# Reading an Antibody Interface on a Helical Prophage Protein

The target is a prophage protein from Enterobacteriaceae, possibly a single domain of it. The binder is an antibody Fv, a heavy-chain and a light-chain variable domain. Structures and outcomes alike are computed, not measured: each swap's effect is inferred from how a structure prediction model rates the interface. Whether any of these designs really binds is unknown.

Target sequence: MRDDRFNSLKQEFPGVPDDAADALSSMPELIRAAFFLLSTREYKSTGLDVLNIAADYAEYVAEARYRRKFPEDVSHA

Starting design, heavy chain then light chain: VH: EVKLEESGGGLVQPGRSMKLSCVASGFTSFVIFMNWVRQSPEKGLEWIAQILTALKLSETYYSDSVKGRFTISRDDSKSSVYLQMKNLRSEDMGIYYCTWETINGINWGQGTSVTVSS VL: DVVMTQTPLSLPVSLGDQASISCRSSQSLVDLLGDNWVHWYLQKPGQSPKLLIHRATNRASGVPDRFSGSGSGTDFTLKISRVEAEDLGVYFCSQTFAVQETFGGGTKLELK

Numbering runs sequentially along each chain. The modelled starting design sits across the target's helices. On the heavy chain, F30, I32 and F33 lie on a greasy patch that includes target L30, A33, F36 and L37, while L52 and Q50 meet target Y43. On the light chain, L32, L33, W37 and F97 cover target F35, F36 and L38, and D35 forms a salt bridge with target R32. Light-chain R55 sits near that same R32, like charge facing like.

Each design below is compared with the reference, the best design so far, which is at first the starting design. Swaps are carried forward only when a design comes out ahead.

## The light-chain framework at position 37

Design 1. Light-chain W37F trades one aromatic side chain for a smaller one. What does that do?

Result: W37F comes out behind in the prediction, and the reference stays. In the reference, W37 lies against target F36. The model gives no trustworthy placement for F37, so its contacts can't be read. The smaller ring may cover F36 less fully in this setting.

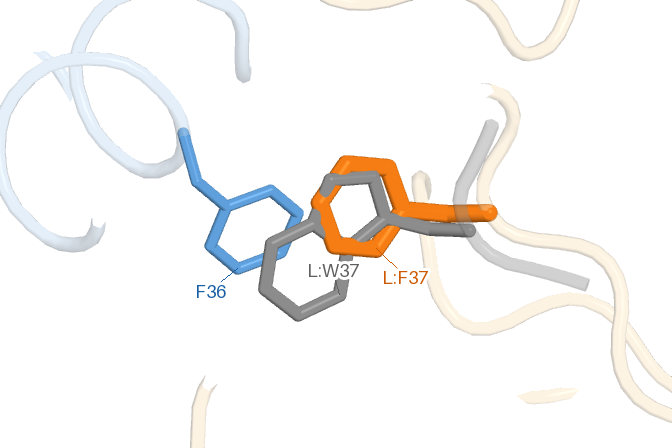
Light-chain W37F, with the old side chain in gray, the new one in orange and target F36 in blue. Here and below, any dashes link polar atoms that lie close in one sampled model; the description keeps to bonds found in a majority of the models.

## Heavy-chain CDR-H1 and CDR-H2

Design 2. Three swaps arrive together: heavy-chain S29T, heavy-chain L52Y and light-chain D31E. How does the set fare?

Result: the trio is predicted to destabilize the complex by a wide margin, so the reference stands. Before the swaps, heavy-chain S29 hydrogen-bonds to target E29, heavy-chain L52 rests on target Y43 and T46, and light-chain D31 touches target F36. None of the new residues is placed with confidence. Each is larger than the one it replaces, so crowding is possible, but the set can't say which swap matters.

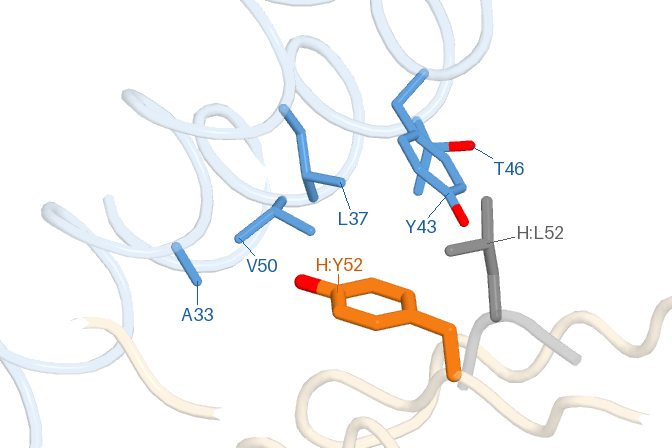
Heavy-chain L52Y, drawn with target residues A33, L37, Y43, T46 and V50.

Design 3. Heavy-chain L52S now stands alone. Does a small polar residue serve here?

Result: the predicted effect is negative, and nothing is carried forward. L52 gives target Y43 and T46 a greasy surface to lie against, whereas S52 has no reliable modelled position. Serine is probably too small and too polar to replace that contact.

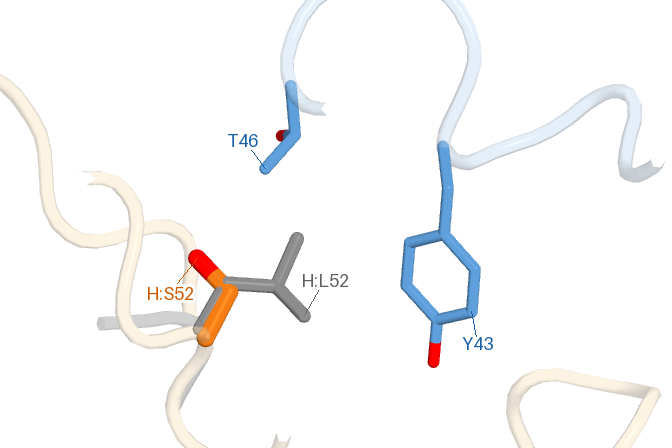
Heavy-chain L52S, drawn with target residues Y43 and T46.

## Light-chain position 37 again, and CDR-L3

Design 4. Light-chain W37M keeps a sizeable, greasy side chain but drops the aromatic ring. Is that enough?

Result: W37M is expected to hurt badly, and the reference is unchanged. The contact at stake is again the one between W37 and target F36, and M37 can't be placed with confidence. Losing the aromatic ring facing an aromatic residue is a plausible cause.

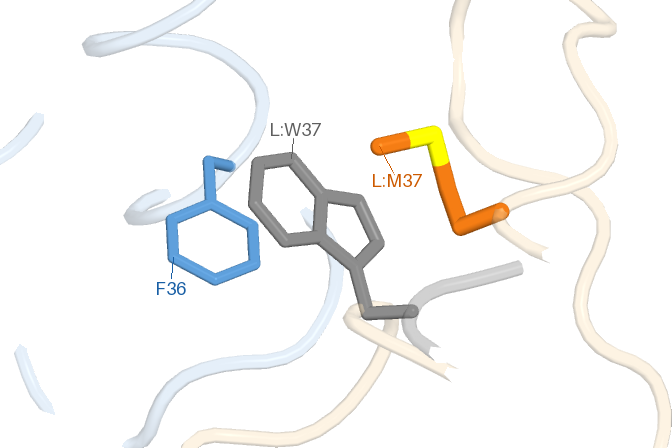
Light-chain W37M, drawn with target residue F36.

Design 5. Light-chain V99A trims a side chain in CDR-L3. What follows?

Result: V99A is predicted to diminish binding, so V99 stays. V99 sits against target E42 and Y43, and the model is unsure where A99 goes. Alanine offers less surface, which probably weakens the contact.

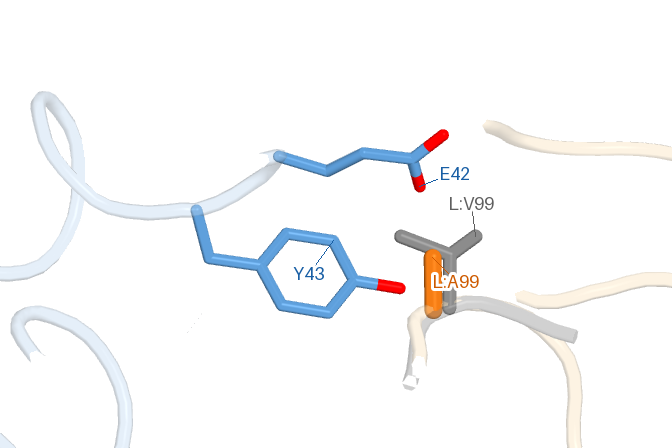
Light-chain V99A, drawn with target residues E42 and Y43.

## CDR-H2, CDR-L1 and the framework together

Design 6. Heavy-chain K56N, light-chain L33Q and light-chain W37F are made at once. What does the combination do?

Result: the combination comes out ahead in the prediction, and all three swaps are carried into the new reference. Light-chain Q33 still lies against target R32 and F35, and its side chain adds a hydrogen bond to the backbone of R32. F37 keeps the contact with target F36, while heavy-chain N56 only grazes target E12 and F13, where K56 had no steady contact. Heavy-chain CDR-H1 also shifts: V31 gains a backbone hydrogen bond to target E29 and a contact with L30, while F30 gives up A33 and V50 for S26, and I32 loses A33. The added polar bond may contribute, but no single swap can be credited. W37F on its own fell behind in the starting design, so its effect seems to depend on its setting.

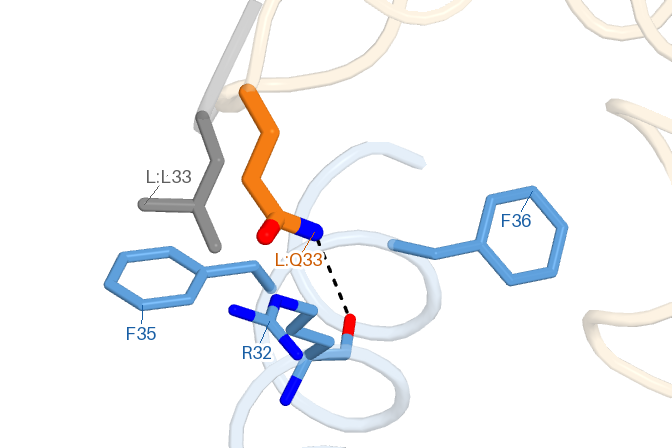
Light-chain L33Q, drawn with target residues R32, F35 and F36.

## Light-chain CDR-L1 and CDR-L3

Design 7. Light-chain L32S makes a greasy position small and polar. What is the effect?

Result: L32S is predicted to destabilize the complex strongly, and L32 is kept. L32 lies on target L38 and S39, and its backbone hydrogen-bonds to S39. S32 has no dependable placement. A serine could hardly supply the same greasy contact with L38, which may explain the drop.

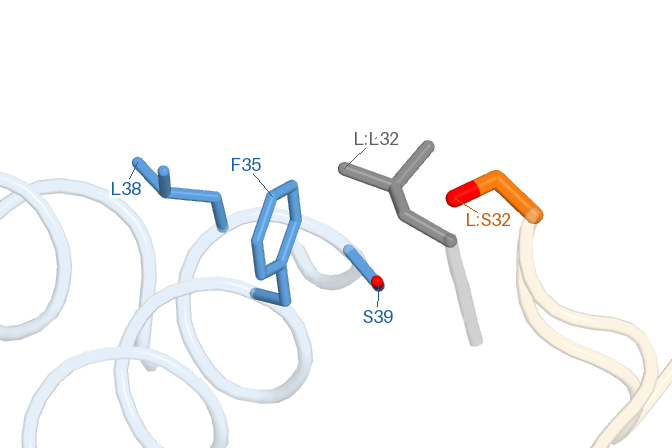
Light-chain L32S, laid onto the earlier design's pose, with target residues F35, L38 and S39.

Design 8. Light-chain T96D, F97I and A98M change three neighbors in CDR-L3. How do they do as a set?

Result: the set falls far behind in the prediction, and none of it is kept. F97 is the main contact, resting on target F36, S39 and T40; T96 and A98 make only marginal contact, with F36 and with E42 and Y43 respectively. The new residues aren't placed reliably. Loss of the aromatic ring at 97 may matter, though the three swaps can't be separated.

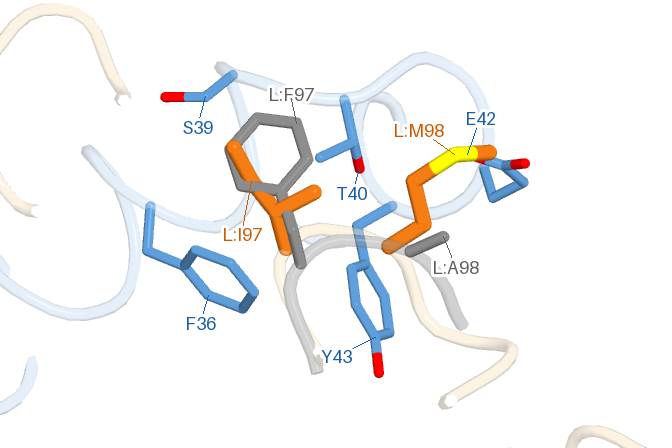
Light-chain F97I and A98M, laid onto the earlier design's pose, with target residues F36, S39, T40, E42 and Y43.

## Heavy-chain CDR-H2 and CDR-H1, with light-chain partners

Design 9. Heavy-chain Q50M replaces a polar side chain with a greasy one of similar length. Does it matter?

Result: Q50M is expected to hurt a great deal, and Q50 remains. Q50 both hydrogen-bonds to target Y43 and lies against it, while M50 has no confident position. Methionine's side chain can't be expected to replace that hydrogen bond, a likely reason for the loss.

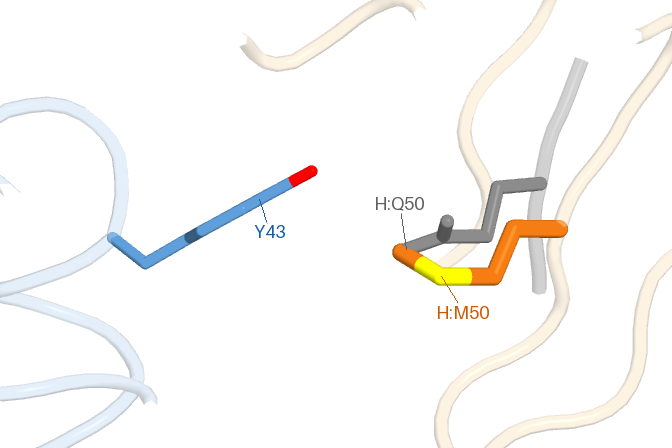
Heavy-chain Q50M, drawn with target residue Y43.

Design 10. Heavy-chain L57W, light-chain F37L and light-chain A98K are combined. Do they help?

Result: the predicted effect is strongly negative, and the reference holds. Yet contacts are gained: W57 reaches target T46, D49 and V50 as well as the I53 that L57 already touched, and K98 forms a salt bridge with target E42. L37 still touches F36. Elsewhere, heavy-chain L55 loses I53, heavy-chain I103 loses E29, and light-chain D31 moves from F36 to S39. These losses may outweigh the gains, but the swaps aren't isolated.

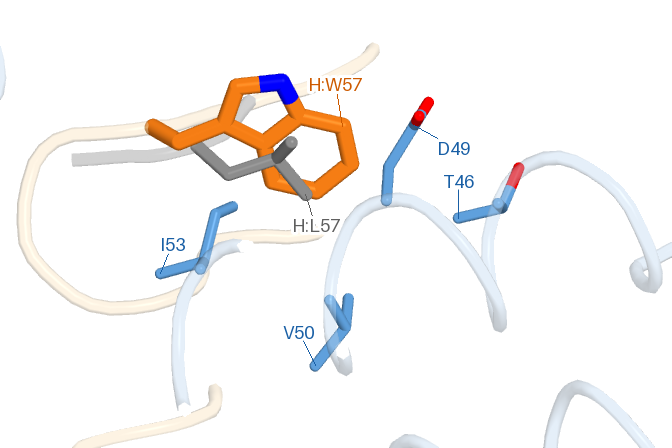
Heavy-chain L57W, drawn with target residues T46, D49, V50 and I53.

Design 11. Heavy-chain S29H puts a bulky ring where a small hydroxyl side chain was. What happens?

Result: S29H comes out far behind in the prediction, so S29 stays. In this reference S29 only skims target E29, and H29 isn't confidently placed. The larger side chain may not fit here, but so slight a starting contact doesn't explain so large a drop.

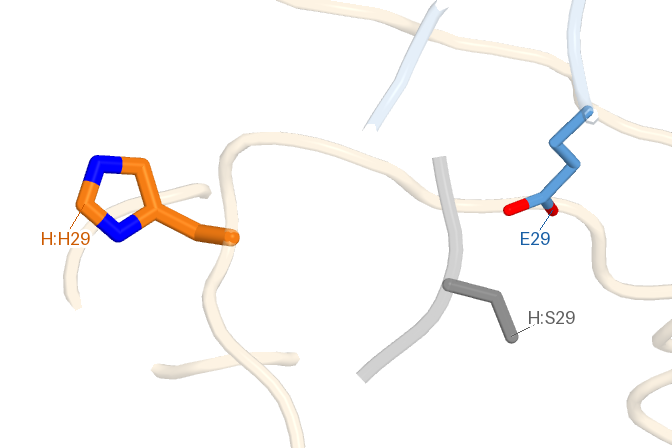
Heavy-chain S29H, laid onto the earlier design's pose, with target residue E29.

Design 12. Heavy-chain L57F tests an aromatic residue at position 57 by itself. Does it pay?

Result: L57F is predicted to diminish binding sharply, and L57 is retained. F57 touches target T46, D49, V50 and I53, where L57 touches I53 alone. The contacts don't explain the outcome; more of them does not mean a better prediction.

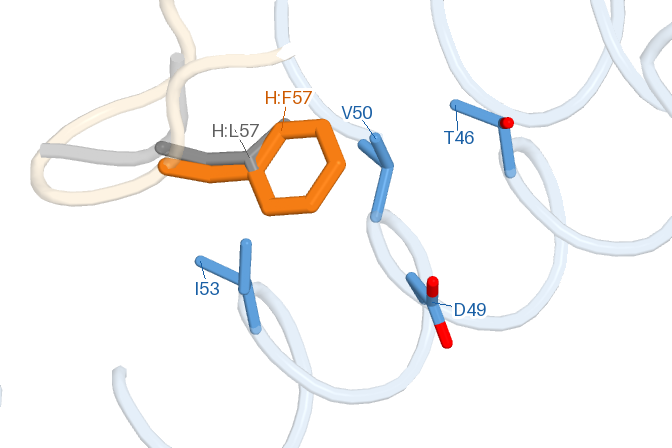
Heavy-chain L57F, drawn with target residues T46, D49, V50 and I53.

## The tip of light-chain CDR-L3

Design 13. Light-chain A98Q introduces a longer, uncharged polar side chain. What does it do?

Result: A98Q is predicted to boost binding, and it joins the reference. The local change is modest: A98 brushes target E42 and Y43, and Q98 brushes T40 and Y43. Heavy-chain L57 also gains contact with target D49. A polar side chain may suit this mixed surface, though such light contacts explain little.

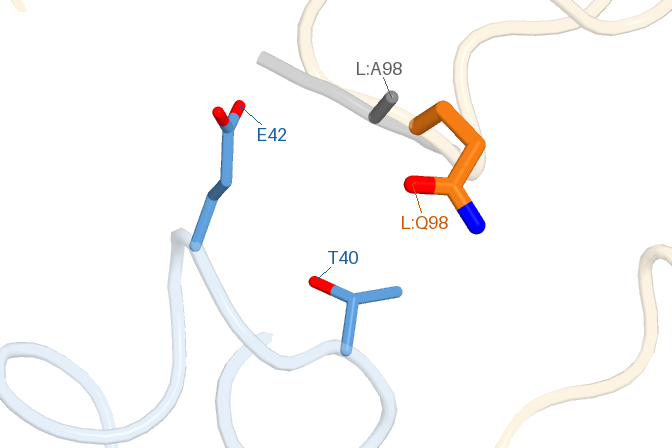
Light-chain A98Q, drawn with target residues T40 and E42.

## Across both chains

Design 14. Heavy-chain L57I, light-chain L32W and light-chain F97N are tried together. How do they fare?

Result: the three are predicted to destabilize the complex severely, and the reference is unchanged. They replace L57 on target D49, L32 on L38 and S39, and F97 on F36, S39 and T40. No replacement has a firm modelled position. Too much bulk at 32 and too little greasy surface at 97 are both possible causes, not separable here.

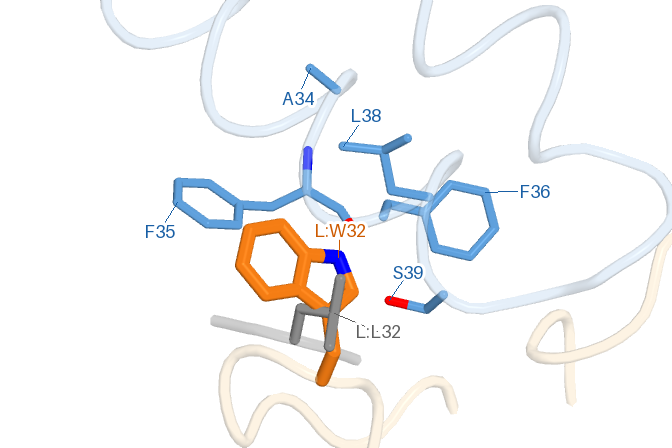
Light-chain L32W, laid onto the earlier design's pose, with target residues A34, F35, F36, L38 and S39.

Design 15. Heavy-chain I103S and N104G are joined by light-chain D35E. What becomes of the interface?

Result: this design lands far behind in the prediction, and its swaps are dropped. The binder settles in a different pose. I103 had rested on target E29, R32, A33 and F36, but S103 meets L48. D35's salt bridge with R32 is gone, with E35 now against S45, and G104 has no steady contact where N104 barely met E29. Losing I103's greasy surface may contribute, but the swaps came together.

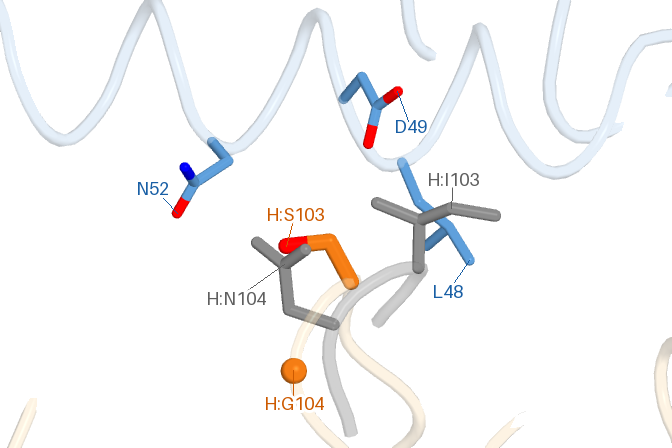
Heavy-chain I103S and N104G, with the old binder laid onto the new pose and target residues L48, D49 and N52 drawn.

## The best design and what this target wants

The best design overall is the reference left standing after design 15. It carries heavy-chain K56N and light-chain L33Q, W37F and A98Q, and is predicted to be far better than the start, with moderate confidence in its interface.

Final design, heavy chain then light chain: VH: EVKLEESGGGLVQPGRSMKLSCVASGFTSFVIFMNWVRQSPEKGLEWIAQILTALNLSETYYSDSVKGRFTISRDDSKSSVYLQMKNLRSEDMGIYYCTWETINGINWGQGTSVTVSS VL: DVVMTQTPLSLPVSLGDQASISCRSSQSLVDLQGDNFVHWYLQKPGQSPKLLIHRATNRASGVPDRFSGSGSGTDFTLKISRVEAEDLGVYFCSQTFQVQETFGGGTKLELK

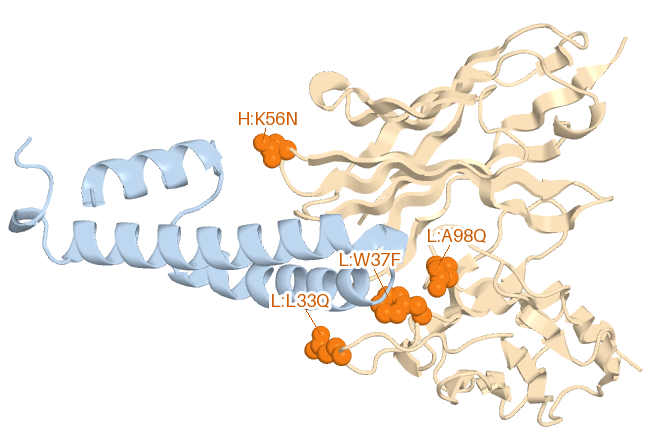
The whole final complex, with the target in pale blue, the binder in pale orange and the side chains that differ from the start as orange spheres.

The predictions favor greasy side chains over the target's helical patch. Leucine at heavy-chain 52 and light-chain 32 and valine at light-chain 99 each did better than a smaller residue tested alone. Heavy-chain 50 wants glutamine, which can hydrogen-bond to target Y43; methionine did much worse.

Light-chain 37 favors an aromatic residue against target F36, with phenylalanine succeeding only alongside other swaps. Heavy-chain 57 favors leucine over phenylalanine, even though phenylalanine touches more. Heavy-chain 29 favors a small serine over histidine.

Other lessons are less certain because swaps came together. Keeping F97 and D35 on the light chain and I103 on the heavy chain looks prudent, as does glutamine at light-chain 33. At light-chain 98, glutamine helped on its own, while lysine and methionine appeared only in losing sets. What to avoid, then, is trimming or polarizing the greasy contacts, adding bulk at heavy-chain 29 or 57, and judging a swap by its contact count alone.